# A nanobody against an archaeal Mrr-like domain

The nanobody covered a mixed surface on the N-terminal domain of an archaeal Mrr-like restriction protein: lysine-rich helices with exposed hydrophobic side chains, and neighbouring strands bearing a methionine, a proline and a tryptophan. The structures and binding effects described here were computed, not measured, and are presumably reasonable guesses.

Target sequence: MPRDNEVKLIAKLLLERLANMDKWGGAHSELKRVAKSLPLYIRETAKGKKQINQAVKLLLNQRFLLMKPSTGEWHVSLNPSMKKEIMDFIEENDKEDYKI

Starting nanobody: QVQLVESGGGLVQAGDSLRLSCAASGRTLSDYNMAWFRQAPGKEREFVAAITWDGGITYYADSVRGRFTISKDNAKNTVNLRMNSLKSEDTAIYYCAAGEDFVFGSFSDPSDYAYWGQGTQVTVSS

The predicted pose of the binder on its target:
């Protein structure tokens, strides 16, 4: 089913956003802000919001993201110990063009 | 669709401990972020503690940090709040809440939780 590909694509976009902002280890960003940087067509629908939540859970389970609470909000950063695996994941899921 | 029922409230003395339990039915709690809120007479409902769907991350209001412990028991489908060193300021109705959206929702904002229990009264006399 292509549903797993959609969640993995969103996961890739989240990783890229954090990498572009240089948010590794102790350099945290507010999760809500990172999610709001995603394209509108993803984040404005109920399906898209559910997929974003699924993507964040996927990345936490794989230990690609570190998450901590701060001031009532969740904050995230990339796990420096998983840098190779993160970059491999981004490369493996860099296939947006083959069915959009 | 998930129903939440709190229990364990009562009247205690300052310095005592109390354990609140929140039992869920209808759906397993493994998909939900859970929180405890409380409301004292004449005040707005305030955040107490939160725990992620998998139980891996917890957060506490400053007023209870070091005294209260939130935990999940997936086998019993419950969320618990162990309250130590109780103070008169802890007197309130305590509510259990569940939410599915942790990315766009704030864990400390009651409006971001869809399911609520009816509450259990905790009264701490000095």
């Amino acid at each position: 089913m292509p549903r797993d590909n959609e969640v993995k694509l969103i996961a890739k976009l989240l990783l890229e956003r954090l990498a572009n902002m240089d948010k590794w280890g102790g350099a945290h960003s507010e999760l809500k802000r990172v999610a709001k940087s995603l394209p509108l067509y993803i984040r404005e629908t109920a399906k898209g919001k559910k997929q974003i939540n699924q993507a964040v859970k996927l990345l936490l389970n794989q230990r690609f993201l570190l998450m901590k609470p701060s001031t009532g909000e969740w904050h995230v950063s990339l796990n420096p110990s998983m840098k190779k695996e993160i970059m491999d994941f981004i490369e493996e899921n860099d296939k947006e063009d083959y069915k959009i | 669709q998930v129903q939440l029922v709190e229990s364990g409230g009562g009247l205690v003395q300052a310095g005592d401990s109390l354990r609140l339990s929140c039992a869920a039915s209808g759906r397993t709690l493994s998909d939900y972020n859970m929180a405890w809120f409380r409301q004292a007479p004449g005040k707005e409902r305030e955040f107490v503690a939160a725990i992620t769907w998998d139980g891996g991350i917890t957060y506490y209001a400053d007023s209870v940090r070091g005294r209260f412990t939130i935990s999940k028991d997936n086998a019993k489908n419950t969320v618990n709040l162990r309250m130590n060193s109780l103070k008169s300021e802890d007197t309130a109705i305590y509510y259990c809440a569940a939410g599915e959206d942790f990315v766009f929702g704030s864990f400390s904002d009651p409006s971001d939780y869809a399911y609520w229990g009816q509450g259990t009264q905790v009264t701490v006399s000095s």

Numbering runs sequentially along each chain, without an antibody scheme. Substituted residues belong to the binder, and the partners they touch belong to the target. Each variant was built on and compared with the baseline, the best design so far.

Variant 1. Phenylalanine in place of Val103, histidine in place of Ser106 and tryptophan in place of Phe107 enlarged CDR3. Val103 had packed against target Leu31, Ile52, Asn53 and Val56, Ser106 had hydrogen-bonded to Gly72 and Glu73, and Phe107 had rested on Pro69 and Gly72 through Trp74. The predicted outcome against the baseline was a large loss. No reliable pose emerged, perhaps because of crowding.

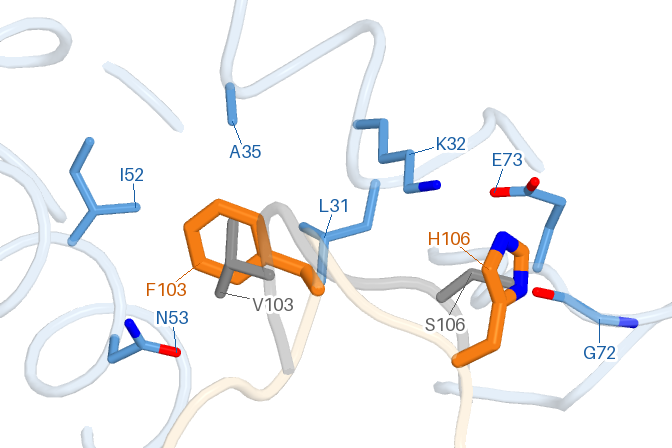
Phenylalanine in place of Val103 and histidine in place of Ser106 near target Leu31 and Glu73, with old side chains gray, new ones orange and target residues blue. The close-ups each come from a single predicted structure, whose polar contacts are dashed; the text counts only contacts that most of the models share.

Variant 2. This combined valine in place of Ile57, valine in place of Phe104 and tyrosine in place of Phe107. The originals had touched target Met67 and Trp74; Ala35, Lys49 and Ile52; and the Pro69–Trp74 stretch, respectively. The change was predicted to hurt binding badly. The complex could not be placed with confidence, leaving the cause unclear.

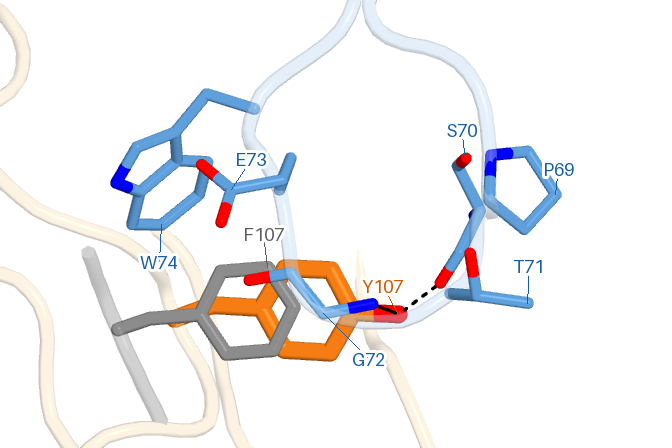
Tyrosine in place of Phe107, beside target Pro69 and Trp74.

Variant 3. Tryptophan in place of Asp31 and tryptophan in place of Gly105 came with leucine in place of Phe107. The first two sites had only grazed target Lys57 and Lys32, while Phe107 had lain against Trp74. Next to the baseline, modelled binding was far worse. The pose was uncertain; added bulk or the missing aromatic ring could have been responsible.

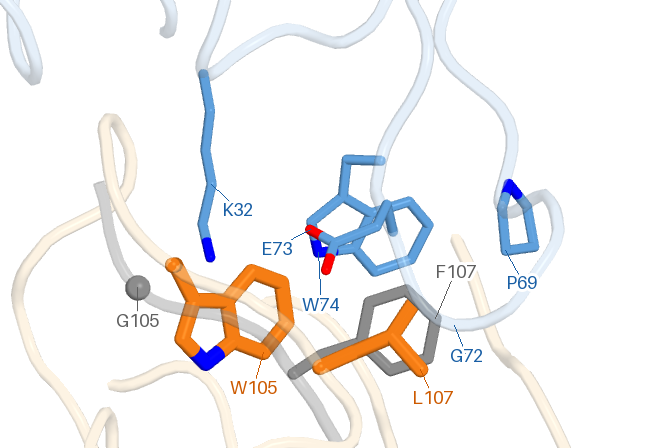
Leucine in place of Phe107 and tryptophan in place of Gly105, near target Trp74 and Lys32.

Variant 4. Tyrosine in place of Val103, aspartate in place of Gly105 and asparagine in place of Phe107 altered residues facing target Leu31, Lys32 and Trp74, respectively. The computed outcome was a heavy loss, without a dependable pose. Polar groups may have suited the hydrophobic contacts poorly.

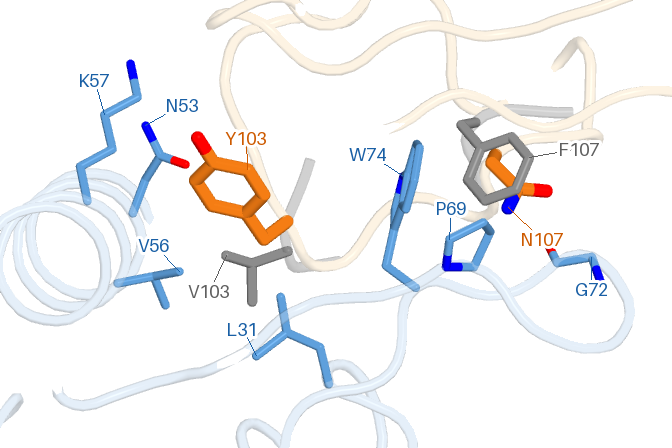
Tyrosine in place of Val103 and asparagine in place of Phe107, near target Leu31 and Trp74.

Variant 5. The substitutions were isoleucine in place of Leu29, valine in place of Ile57 and leucine in place of Phe104. Leu29 had no lasting contact, Ile57 had met target Met67 and Trp74, and Phe104 had met Ala35, Lys49 and Ile52. Together they were expected to hurt binding severely. No trustworthy structure explained why such conservative changes cost so much.

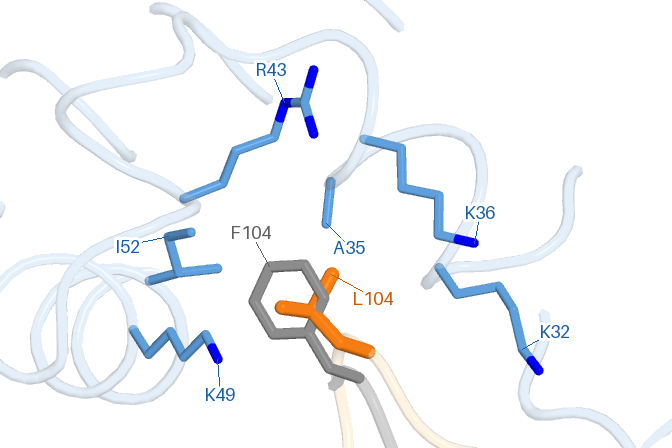
Leucine in place of Phe104, near target Ala35, Lys49 and Ile52.

Variant 6. This carried tryptophan in place of Ile57, isoleucine in place of Thr58 and tyrosine in place of Glu100. Ile57 had packed on target Met67 and Trp74, while the others had brushed Pro69 and Asn53. The variant was predicted to bind much worse than the baseline, and its unresolved pose offered no explanation.

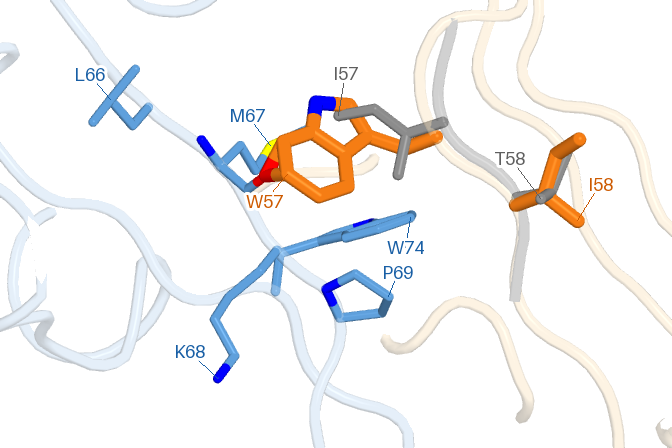
Tryptophan in place of Ile57 and isoleucine in place of Thr58, near target Met67 and Pro69.

Variant 7. Valine in place of Phe102 joined lysine in place of Val103 and tyrosine in place of Phe107. Phe102 had bridged the target's helices and strands, from Leu31 and Val56 to Met67 and Trp74, with Val103 against Ile52 and Phe107 against Pro69. The predicted outcome was a steep loss, with no settled pose. Shrinking the bridge and putting charge against hydrophobic residues were both plausible causes.

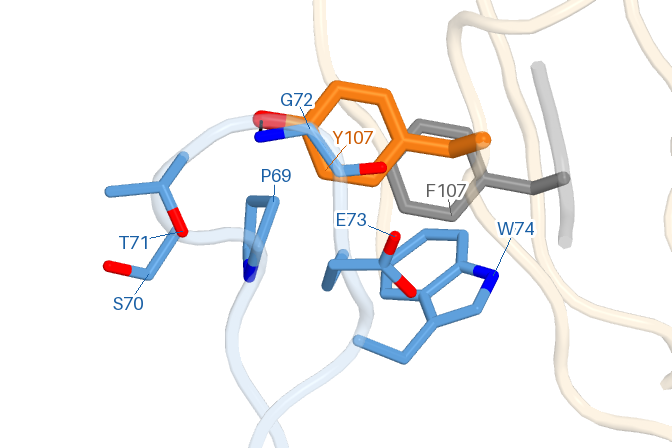
Tyrosine in place of Phe107, near target Pro69, Gly72 and Trp74.

Variant 8. Tyrosine in place of Asp31, glutamine in place of Trp53 and threonine in place of Val103 changed a light touch on target Lys57, packing on Lys57 and Leu60, and packing around Leu31, respectively. The change hurt predicted binding. The pose was doubtful, but reduced hydrophobic packing may have contributed.

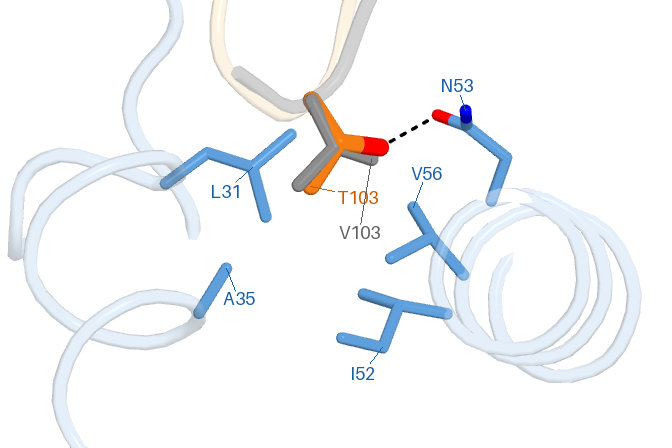
Threonine in place of Val103, near target Leu31, Ile52 and Val56.

Variant 9. CDR2 received phenylalanine in place of Trp53, asparagine in place of Asp54 and arginine in place of Gly56. Only Trp53 had made steady contact, with target Lys57 and Leu60. Next to the baseline, this variant was predicted to bind better, and it became the new baseline. Phe53 kept those partners and added Asn61, which binder Asn54 also grazed. Arg56 packed on target Arg63 despite their like charges. Wider coverage may have outweighed the packing that Phe102 and Val103 lost on target Asn53 and Ile52.

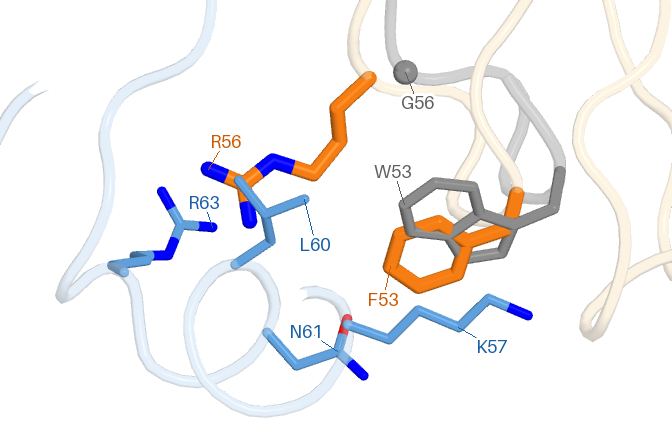
Phenylalanine in place of Trp53 and arginine in place of Gly56, near target Leu60, Asn61 and Arg63.

Variant 10. Aspartate in place of Arg56, tryptophan in place of Ile57 and leucine in place of Thr58 changed residues touching target Arg63, Met67 and Trp74, and, faintly, Pro69. The computed outcome was a loss. Asp56 made no steady contact despite a charge complementary to Arg63, suggesting that reach mattered more. Trp57 added a hydrogen bond to the Met67 backbone, but binder Phe102 lost its packing on Trp74.

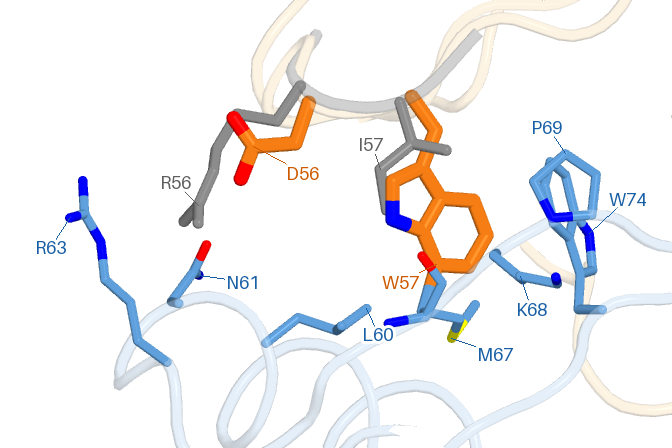
Tryptophan in place of Ile57 and aspartate in place of Arg56, near target Met67 and Arg63.

Variant 11. Serine in place of Phe53, arginine in place of Tyr59 and leucine in place of Phe107 removed rings from target Leu60, Pro69 and Trp74, respectively. The change was predicted to hurt binding greatly. No convincing pose remained, plausibly because so much flat packing surface vanished together.

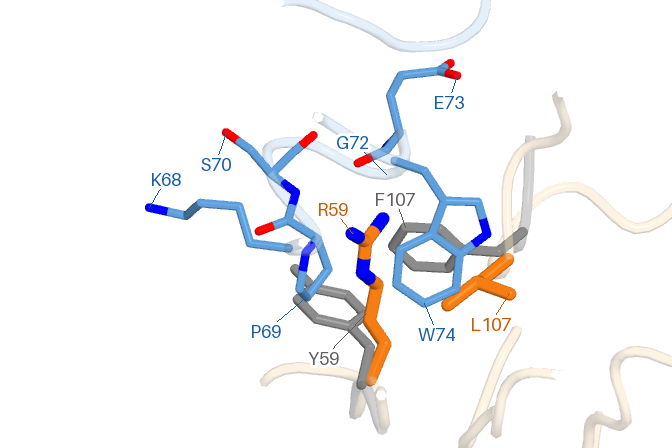
Leucine in place of Phe107 and arginine in place of Tyr59 near target Pro69 and Trp74, superposed on the baseline's pose.

Variant 12. This combined valine in place of Ile57, glutamine in place of Gly99 and leucine in place of Phe104. Ile57 had touched target Met67 and Trp74, Gly99 nothing steadily, and Phe104 Ala35, Lys49 and Ile52. Modelled binding was far better than the baseline's, and all three were carried forward. Val57 moved to Pro69, Gln99 hydrogen-bonded to Trp74, and Leu104 lay against Lys32, Lys36 and Lys49. Binder Asn33 also met Trp74, and Asn54 and Arg56 bonded to Asn61, although Val103 and Ser106 lost hydrogen bonds. Val57 and Leu104 had both appeared in variant 5, so Gln99 or the altered surroundings probably mattered.

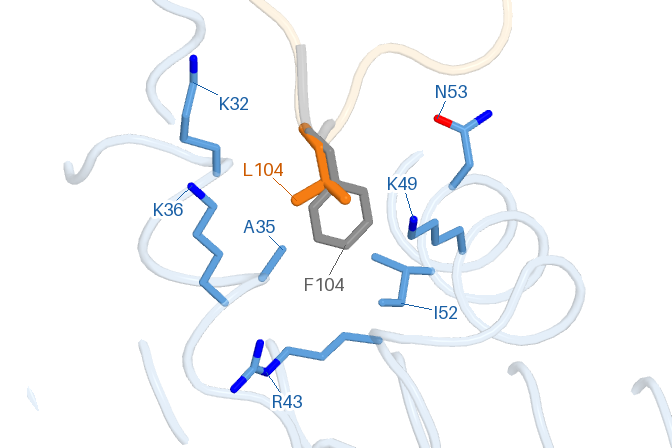
Leucine in place of Phe104, near target Lys32, Lys36 and Lys49.

Variant 13. Leucine in place of Tyr32 accompanied alanine in place of Asn33 and alanine in place of Gly105. Tyr32 had no steady partner, Asn33 had packed on target Trp74, and Gly105 had skimmed Lys32, Glu73 and Trp74. The predicted outcome was a loss. Ala33, Gln99 and Phe102 all lost their Trp74 contacts, and although Val57 gained one, looser enclosure of that ring was a likely cause.

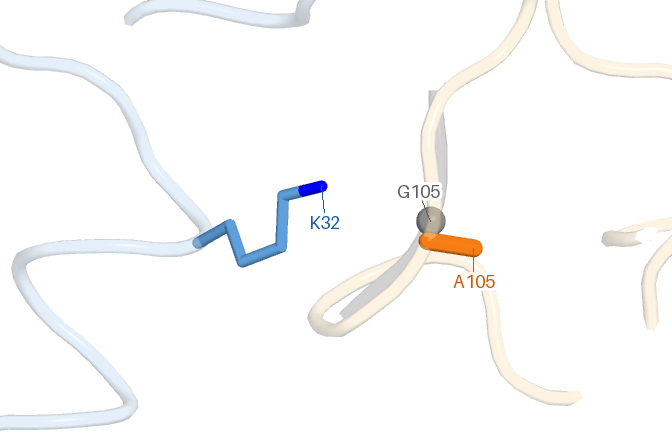
Alanine in place of Gly105, beside target Lys32.

Variant 14. The substitutions were lysine in place of Asp31, arginine in place of Asn54 and proline in place of Gly105. Asp31's backbone had bonded to target Lys57, Asn54 had bonded to Asn61, and Gly105 had sat lightly near Lys32. The change was expected to hurt binding sharply, and the pose became unreliable. Extra positive charge near a basic surface, or a stiffened loop, could have been responsible.

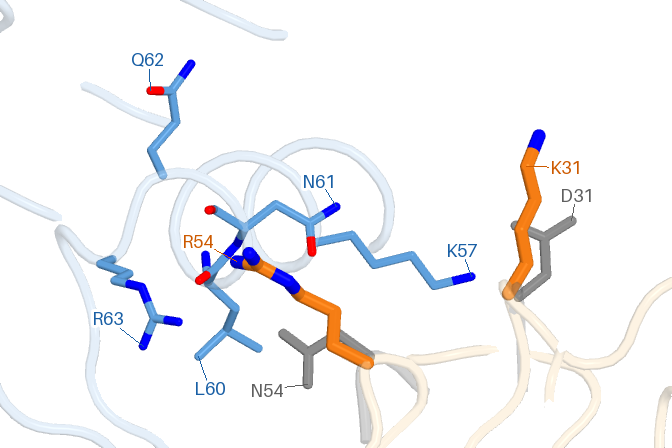
Arginine in place of Asn54 and lysine in place of Asp31 near target Asn61 and Lys57, superposed on the baseline's pose.

Variant 15. Tryptophan in place of Phe53 came with alanine in place of Gly105 and glutamate in place of Pro110. Phe53 had covered target Lys57, Leu60 and Asn61, Gly105 had made glancing contacts, and Pro110 nothing steady. Next to the baseline, predicted binding was much worse. The substituted positions kept their partners, but binder Asn54 and Arg56 lost their bonds to Asn61, and Thr52 left Met67. The larger ring may have nudged CDR2 aside.

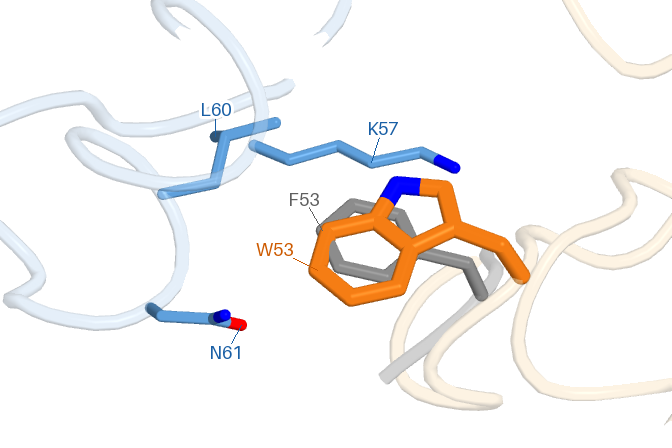
Tryptophan in place of Phe53, against target Lys57, Leu60 and Asn61.

Variant 16. This carried asparagine in place of Asp31, asparagine in place of Phe53 and glycine in place of Ser108. The originals had bonded to target Lys57, packed around Leu60, and bonded to Gly72, respectively. The computed outcome was a large loss. Asn31 kept the backbone bond, but the other replacements only brushed the target, and CDR2's bonds to Asn61 disappeared. Both loops probably lost support.

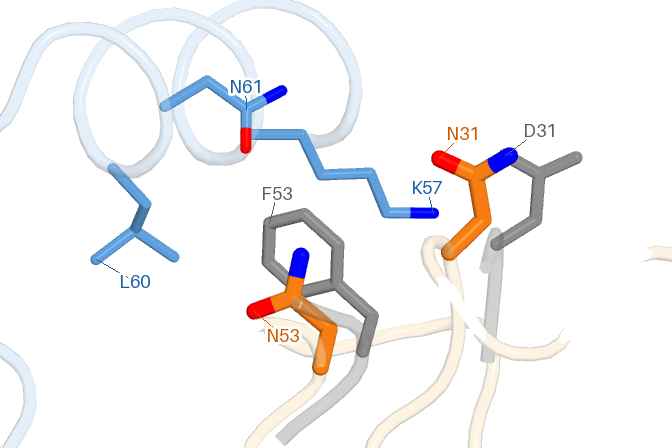
Asparagine in place of Phe53 and asparagine in place of Asp31, near target Lys57, Leu60 and Asn61.

Variant 17. Serine in place of Tyr59, tyrosine in place of Phe102 and phenylalanine in place of Ser108 altered the packing on target Pro69, the helix-to-strand bridge and the bonds to Gly72. The change was predicted to hurt binding substantially. Ser59 still touched Pro69, but Phe108 made no hydrogen bonds to Gly72. Tyr102 bonded to the backbone of target Asn53 and packed only on Val56, suggesting that its hydroxyl fitted the hydrophobic site poorly.

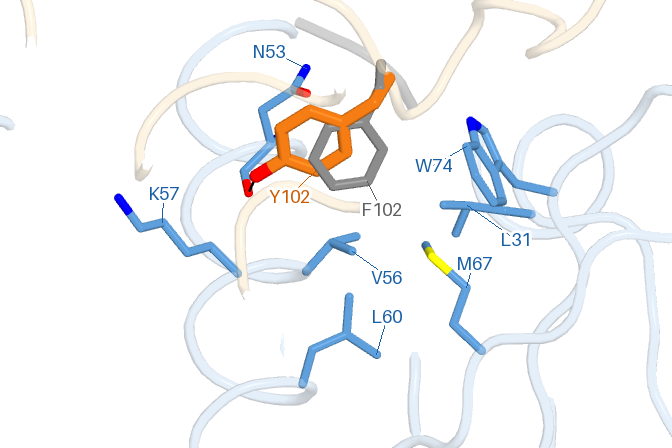
Tyrosine in place of Phe102, near target Leu31, Asn53, Val56 and Trp74.

The best design was variant 12, which also carried the substitutions of variant 9. It had a confidently modelled interface and was predicted to bind far better than the starting nanobody.

Final nanobody: QVQLVESGGGLVQAGDSLRLSCAASGRTLSDYNMAWFRQAPGKEREFVAAITFNGRVTYYADSVRGRFTISKDNAKNTVNLRMNSLKSEDTAIYYCAAQEDFVLGSFSDPSDYAYWGQGTQVTVSS

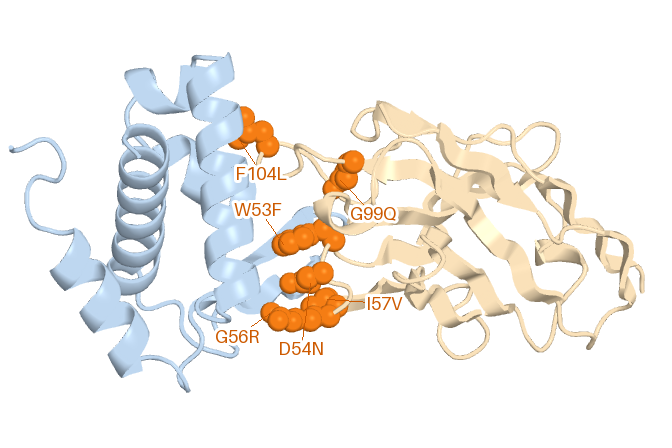
The final complex, with the target pale blue, the binder pale orange and side chains that differ from the start as orange spheres.

Because substitutions always came in groups, preferences at single positions remained inferences. The predictions favored a hydrophobic centre in CDR3: Phe102 spanning target Leu31, Val56, Met67 and Trp74, a compact Val103 against Ile52, and Phe107 on Pro69 and Trp74. They also favored phenylalanine at binder position 53 over target Leu60, with aliphatic Val57 and Leu104 at the flanks.

Around that centre, the models favored well-placed polar groups: binder Asn33 and Gln99 at target Trp74, Asn54 and a long Arg56 at Asn61, Asp101 paired with Lys50, and serines at 106 and 108 bonding to Glu73 and Gly72. They disfavored combinations that replaced the central phenylalanines or Gly105, made position 103 bulky or polar, or put a polar side chain at binder position 53.